Stepwise mutation of a minibinder against 7,8-dihydroneopterin aldolase

The starting design was a helical minibinder of 83 residues, modelled against 7,8-dihydroneopterin aldolase, a folate biosynthesis enzyme, from Bacteroidales. All structures and effects described here came from computation, and none from experiment.

Target sequence: MKTAIHIGSMRFYAYHGVLPQEQKAGNYFRVEVTLYTDFSRALTSDSLDDTVNYADIYQVIADEMAHPSQLLEHVAGRIITALTHQFPSITGGKIIVTKEKPPITGDIRDVSVVVEW

Starting binder sequence: MSPEERYEEARESIVETSGDEEEAYARVLREVRNRPDMPLEFAANMVLYIFFRLGGYDEESERLFDRYYDELEEIYEERARAQ

Predicted structure:
Amino acid sequence: MKTAIHIGSMRFYAYHGVLPQEQKAGNYFRVEVTLYTDFSRALTSDSLDDTVNYADIYQVIADEMAHPSQLLEHVAGRIITALTHQFPSITGGKIIVTKEKPPITGDIRDVSVVVEW
Amino acid sequence: MSPEERYEEARESIVETSGDEEEAYARVLREVRNRPDMPLEFAANMVLYIFFRLGGYDEESERLFDRYYDELEEIYEERARAQ
């Protein structure tokens, strides 16, 4: 049996970016995660002790988003490190970090980095 | 319509109907002054959006951003002192 916790698009106002204007004014970002963790016991126990509370996962992500990085890749790496450190039962996953309306000349709505581990 | 959706609609309209980035910045600041309850993050995002959509990413565009962002900060500092 393979089990995962998926948290869909979490939206943050944050200050990640390489441009000084981004770092000063901020922008909207989204985070989406799928985290492999064995909660097979929770399927029958109905116990919070047998899973990872997704409210706690959200809070770890929110704390990392509150501290600027220049690159979305670095943001993703920081979140992966924080999640796997805080919740040792997480064995792998997928994260998508999106910057809304990136500072690129052109009609681009979003840019994302994707990490699977 | 949420306040966030209203501000996003306003910034898109300003970008589409302004003749240049300086006009767009001035319009954002007028919107901010007419809405004393607008959170700083919405106003800051509107100013940044102007820079992304209309700016040339040259020294002049950077100078204009800094000038209008400084004025934006002054408005919000005054509001904070008045509360």

The binder's helix 3 ran across the site. Its Glu41 lay against the target's Tyr13, Phe42 and Asn45 against the target's Tyr28, and Ala44, Leu48, Phe51 and Phe52 along the target's short helix, which includes Gln21, Glu22 and Ala25. From helix 4, Phe65, Asp66 and Tyr69 reached that same helix. In helix 1, Glu4 formed a salt bridge with the target's Arg11, while the binder's own Arg11 sat near the target's Lys101. Each step below mutated the parent, meaning the best design so far.

The first step combined F51A in helix 3 with Y69Q in helix 4, and the variant's predicted affinity sank far below the parent's. Phe51 had rested on the target's Gln21, while Tyr69 had covered the target's Lys24 and Ala25 and hydrogen-bonded to that lysine's backbone. The variant could not be placed reliably. Removing both rings may have stripped away too much packing surface, but their shares could not be separated.

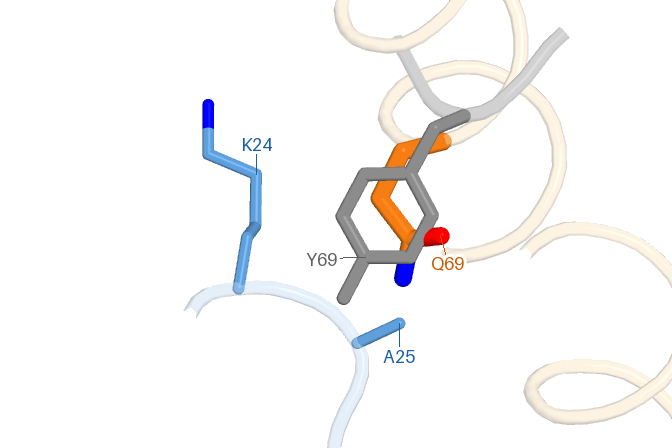
Y69Q beside the target's Lys24 and Ala25, with the old side chain gray, the new one orange and target residues blue. Dashes in these pictures mark polar contacts in a single prediction; only those that persist from model to model count as bonds in the text.

With F51H alone, the binder was predicted to hold the target more loosely, and its pose was again uncertain. Histidine keeps a ring but is smaller and more polar than phenylalanine, so the contact with the target's Gln21 seemed to favor a large nonpolar face.

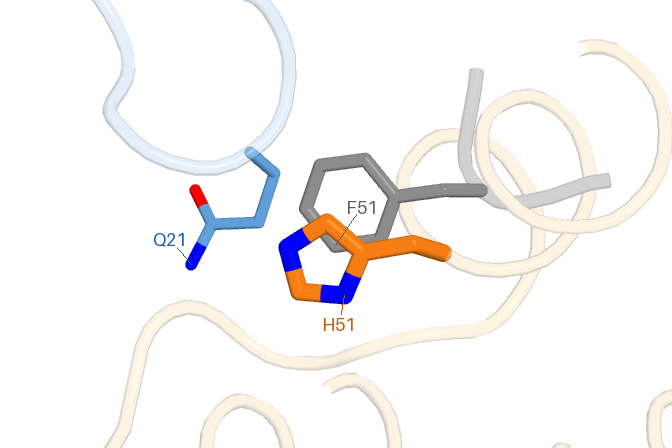
F51H beside the target's Gln21.

For Y57S, in a binder loop, the affinity prediction showed no real departure from the parent. Tyr57 had only grazed the target's Leu19 and the stretch from Pro103 to Thr105, and serine made no lasting contact. The pose shifted, trading Glu4's salt bridge for one between Glu12 and the target's Lys101, among other exchanges. The parent was kept.

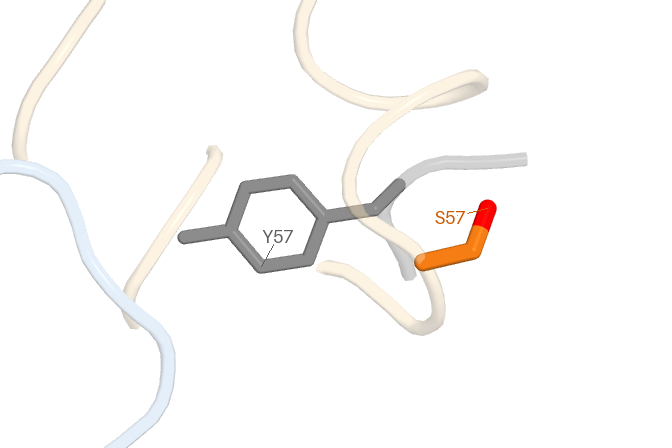
Y57S, with the old binder laid onto the new pose and no target residue near enough to draw.

Next came R11E in helix 1 with L48V in helix 3, and predicted affinity stayed about level. Glutamate replaced a like-charge encounter with the target's Lys101 by a salt bridge. Valine, however, reached only the target's Gln21, where leucine had also covered Glu22 and Ala25, and the shifted pose cost Asp66 its salt bridge to the target's Lys24. Gains and losses may have cancelled, and neither mutation was retained.

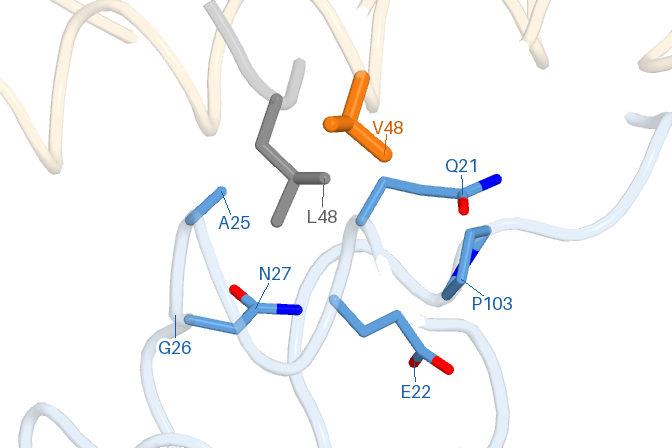
L48V among target residues including Gln21, Glu22 and Ala25.

With F65H in helix 4, binding was predicted to be far looser. Phe65 had lain against the target's Gln21, and the histidine variant found no dependable pose. As at position 51, a more polar ring appeared to be a poor substitute beside this glutamine.

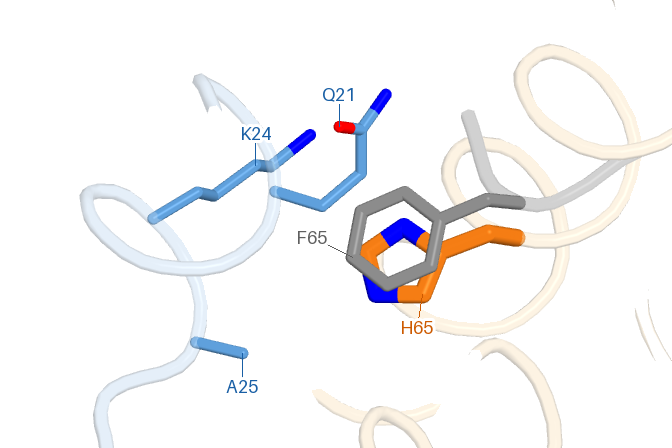
F65H near the target's Gln21, Lys24 and Ala25.

The affinity prediction for A44S in helix 3 was an improvement over the parent. Serine sat against the target's Ala25 as alanine had, adding a hydroxyl with little bulk. Elsewhere, Leu48 gained contact with the target's Asn27, and the binder's Arg11 stopped pressing on the target's Lys101. No new hydrogen bond appeared, so the contacts left the gain largely unexplained. This variant became the parent.

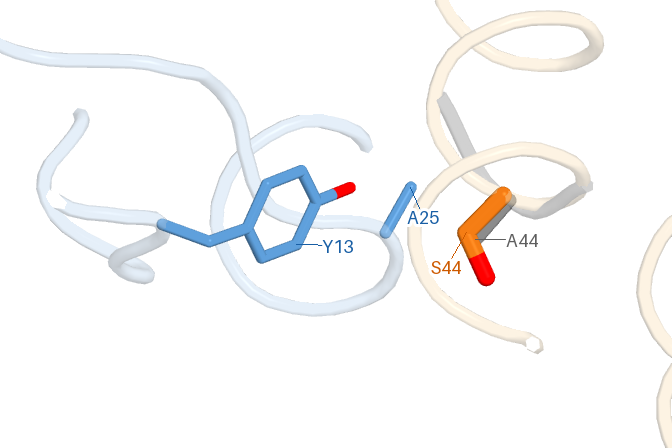
A44S near the target's Tyr13 and Ala25.

The following step joined N45D, F52W and Y57K, and predicted affinity fell far below the parent's, with no trustworthy pose. Asn45 had hydrogen-bonded to the target's Asn27, Phe52 had fitted against the target's Glu22, Pro102 and Pro103, and Tyr57 had been peripheral. Aspartate cannot donate a side-chain hydrogen bond as asparagine can, and tryptophan may have crowded the prolines, but no single cause was isolated.

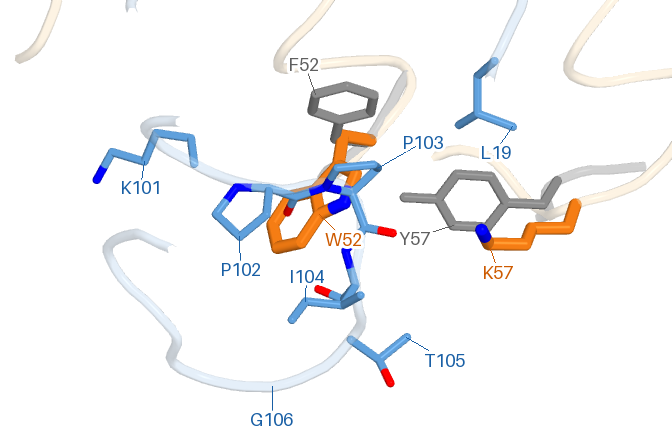
F52W and Y57K laid onto the earlier pose, near the target's Leu19 and Lys101 through Gly106.

With F42A and F52L, both in helix 3, the binder was predicted to grip more tightly. Alanine hardly reached the target's Tyr28, on which Phe42 had rested, and leucine kept only the target's Pro103 among Phe52's partners. Leu48 also lost the target's Ala25. Thinner contacts do not explain a gain, though evidently neither ring was essential. Both mutations were carried forward.

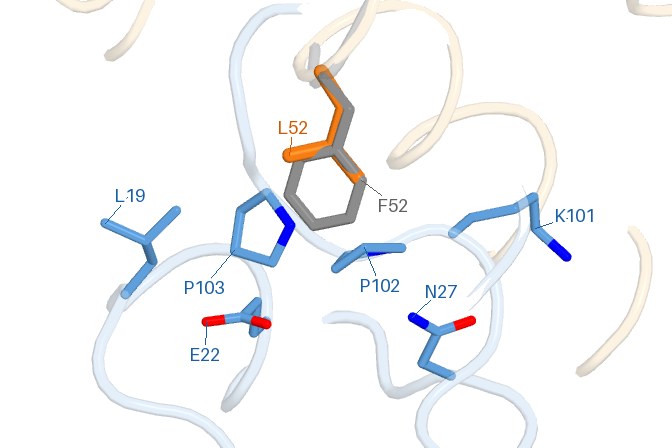
F52L near target residues including Glu22, Pro102 and Pro103.

For E41D with N45F, also in helix 3, the prediction was a steep decline in affinity, and the placement was unresolved. Glu41 had lain on the target's Tyr13, with a backbone hydrogen bond to it. Asn45 had been bonded to the target's Asn27 and nestled against Tyr28, where a bulky ring unable to make that bond plausibly fitted badly. The pair alone could not establish this.

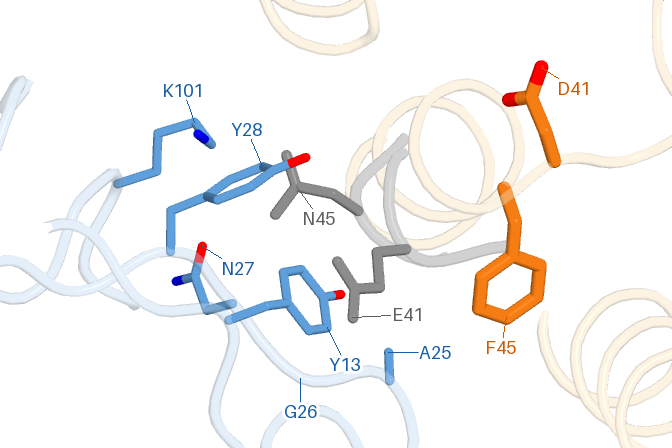
N45F and E41D laid onto the earlier pose, near the target's Tyr13, Asn27 and Tyr28.

When E41D was combined with Y57R and Y69F, predicted affinity rose above the parent's. Asp41 preserved both interactions with the target's Tyr13, which pointed suspicion for the previous result toward N45F. Arg57 only brushed the target's Pro103 and Ile104. Phe69 gave up the hydrogen bond to the target's Lys24 backbone but still covered Lys24 and Ala25, suggesting that the ring mattered more than the hydroxyl. Glu4 lost its salt bridge. No mutation could be credited individually, and all three entered the parent.

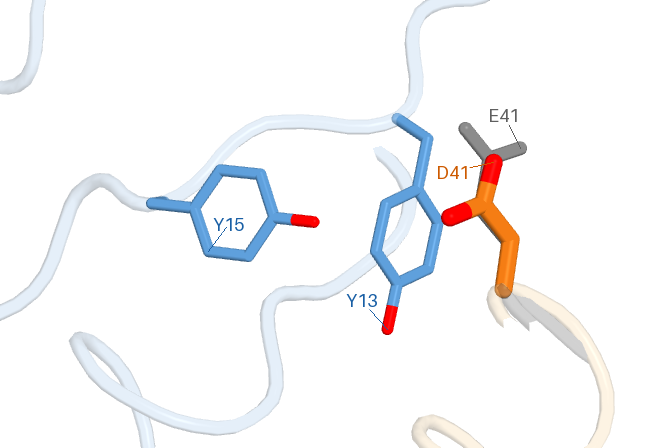
E41D beside the target's Tyr13 and Tyr15.

With E4L and F65H together, the binder was expected to bind far more loosely. Glu4 had by now been only skimming the target's Arg11, whereas Phe65 had covered the target's Gln21 and Ala25. No reliable pose emerged, echoing F65H alone, so the histidine was probably enough to account for the result.

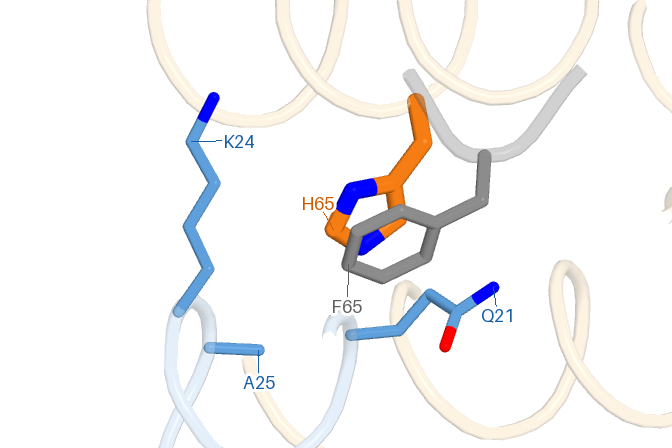
F65H beside the target's Gln21, Lys24 and Ala25.

The affinity prediction for E12Y, F51L and R57A was a large drop from the parent. Position 12 in helix 1 had no persistent target contact before or after, Leu51 still met the target's Gln21, and Ala57 lost arginine's faint loop contacts. Elsewhere, Asn45 lost its packing and backbone hydrogen bond with the target's Tyr13, and Leu48 left the target's Asn27. Helix 3 may have been seated less well, through an undetermined share of the mutations.

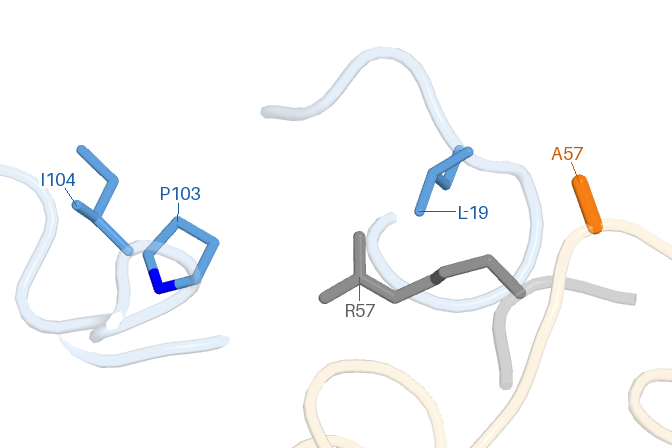
R57A near the target's Leu19, Pro103 and Ile104.

Another step brought together R57Q, E62Q and F65I, and predicted affinity sank well below the parent's, by a wide margin. Arg57 had been marginal, as had Glu62 of helix 4 beside the target's Gln21. The variant could not be positioned with confidence. Branched isoleucine may not have reproduced Phe65's flat cover over the target's Gln21 and Ala25, although it was not tested alone.

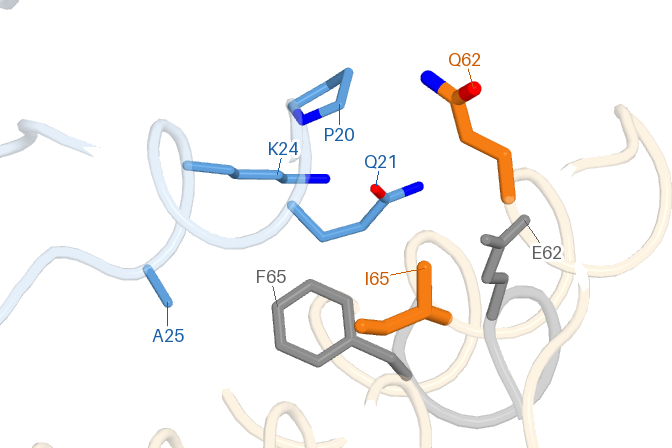
F65I and E62Q near the target's Pro20, Gln21, Lys24 and Ala25.

With Y49F and F51L in helix 3, binding was predicted to be looser. Both positions kept their partners, the target's Lys101 and Gln21 respectively. Leu48 exchanged the target's Glu22 for Ala25, and Asn45 again lost its hold on the target's Tyr13. That loss accompanied both F51L variants, hinting that the ring at position 51 helped seat the helix.

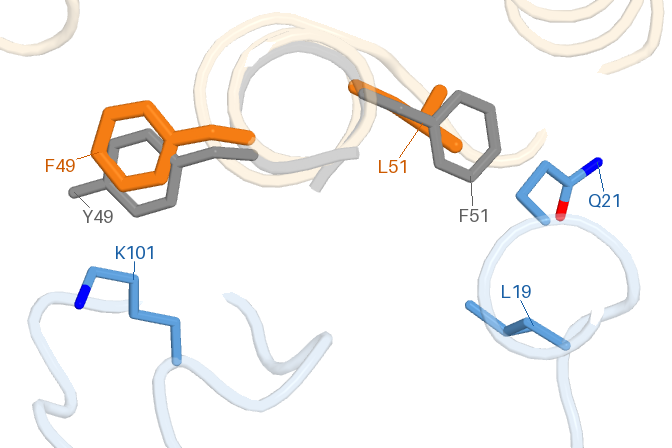
F51L and Y49F near the target's Leu19, Gln21 and Lys101.

For R11L, the affinity prediction improved on the parent. Like the arginine, leucine scarcely met the target's Lys101. However, the binder's Glu8 switched its salt bridge from the target's Arg11 to Lys101, and Asn45 settled against that lysine too. Removing a nearby positive charge plausibly made Lys101 easier to engage, as R11E had also suggested, though that change came with L48V and no net gain. R11L was kept.

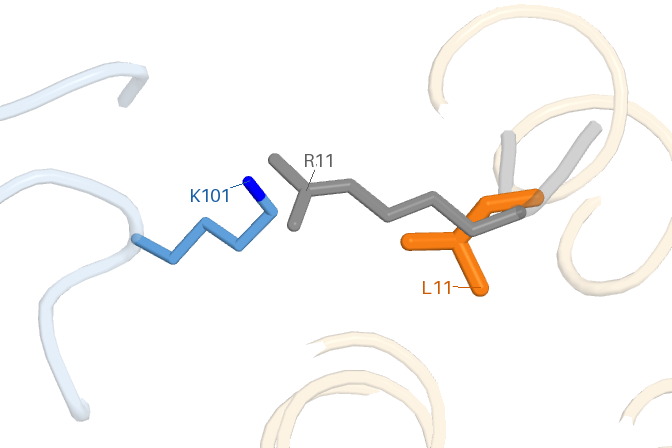
R11L near the target's Lys101.

The E8V variant, altered in helix 1, had a predicted affinity below the parent's. Valine found the target's Pro103 but gave up the salt bridge to Lys101, and Asn45 lost its packing against the target's Tyr13 and Lys101. New contacts, including Glu4 against the target's Tyr28, apparently did not make up for the charge pair.

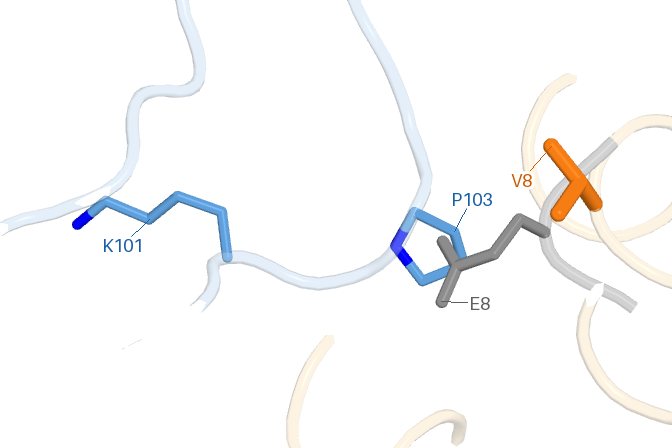
E8V near the target's Lys101 and Pro103.

With D41L, the binder was predicted to bind more loosely. Leucine retained the packing and backbone hydrogen bond with the target's Tyr13. Asn45 gained a bond to the target's Gly26 backbone, while Phe65 slipped off the target's Ala25. These contacts did not clearly explain the decline, though an acidic residue may suit this spot near the start of helix 3 better.

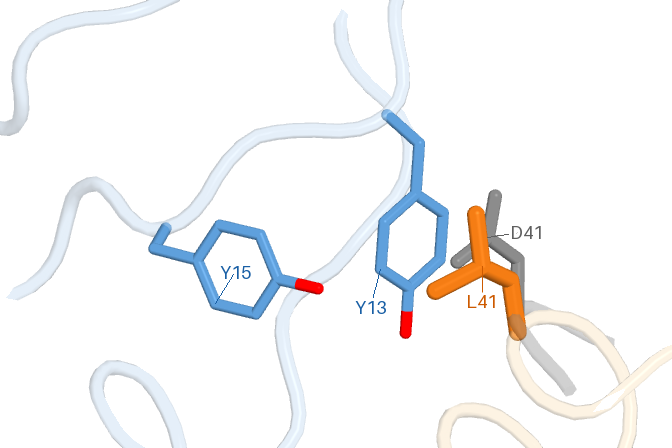
D41L beside the target's Tyr13 and Tyr15.

The best design overall carried R11L, E41D, F42A, A44S, F52L, Y57R and Y69F. It had a confidently modelled interface and was predicted to bind far better than the start.

Final binder sequence: MSPEERYEEALESIVETSGDEEEAYARVLREVRNRPDMPLDAASNMVLYIFLRLGGRDEESERLFDRYFDELEEIYEERARAQ

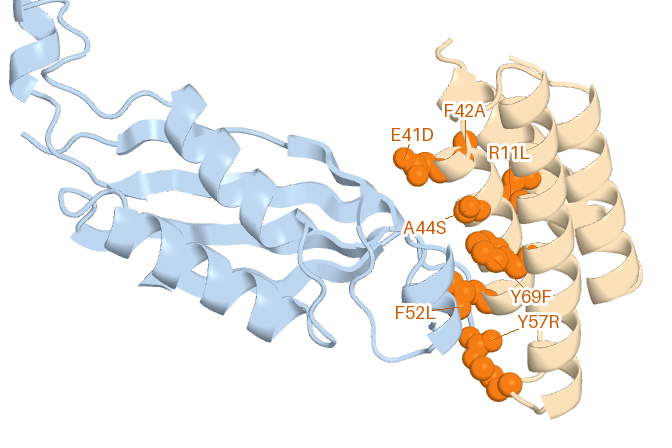
The final complex, with the target pale blue, the binder pale orange and mutated side chains as orange spheres.

Against this target, the predictions favored broad nonpolar cover over its short helix: phenylalanines at binder positions 51 and 65 against Gln21, a ring at 69 over Lys24 and Ala25, and Leu48 alongside. Small Ser44 suited the target's Ala25, and leucine at 52 sufficed for its Pro103. On the target's strands, they favored an acidic residue at binder position 41 beside Tyr13, and Asn45 bonding to Asn27 and lying against Tyr28.

The favored design also met the target's positive charges with carboxylates: Glu8 for Lys101, Glu4 for Arg11, and Asp66 and Asp70 for Lys24. The predictions argued against histidine at binder positions 51 and 65, nonpolar replacements at 8 and 41, and a positive charge at 11. Less certainly, since these changes came only in combinations, they also disfavored aliphatic residues at 51 and 65 and replacing Asn45.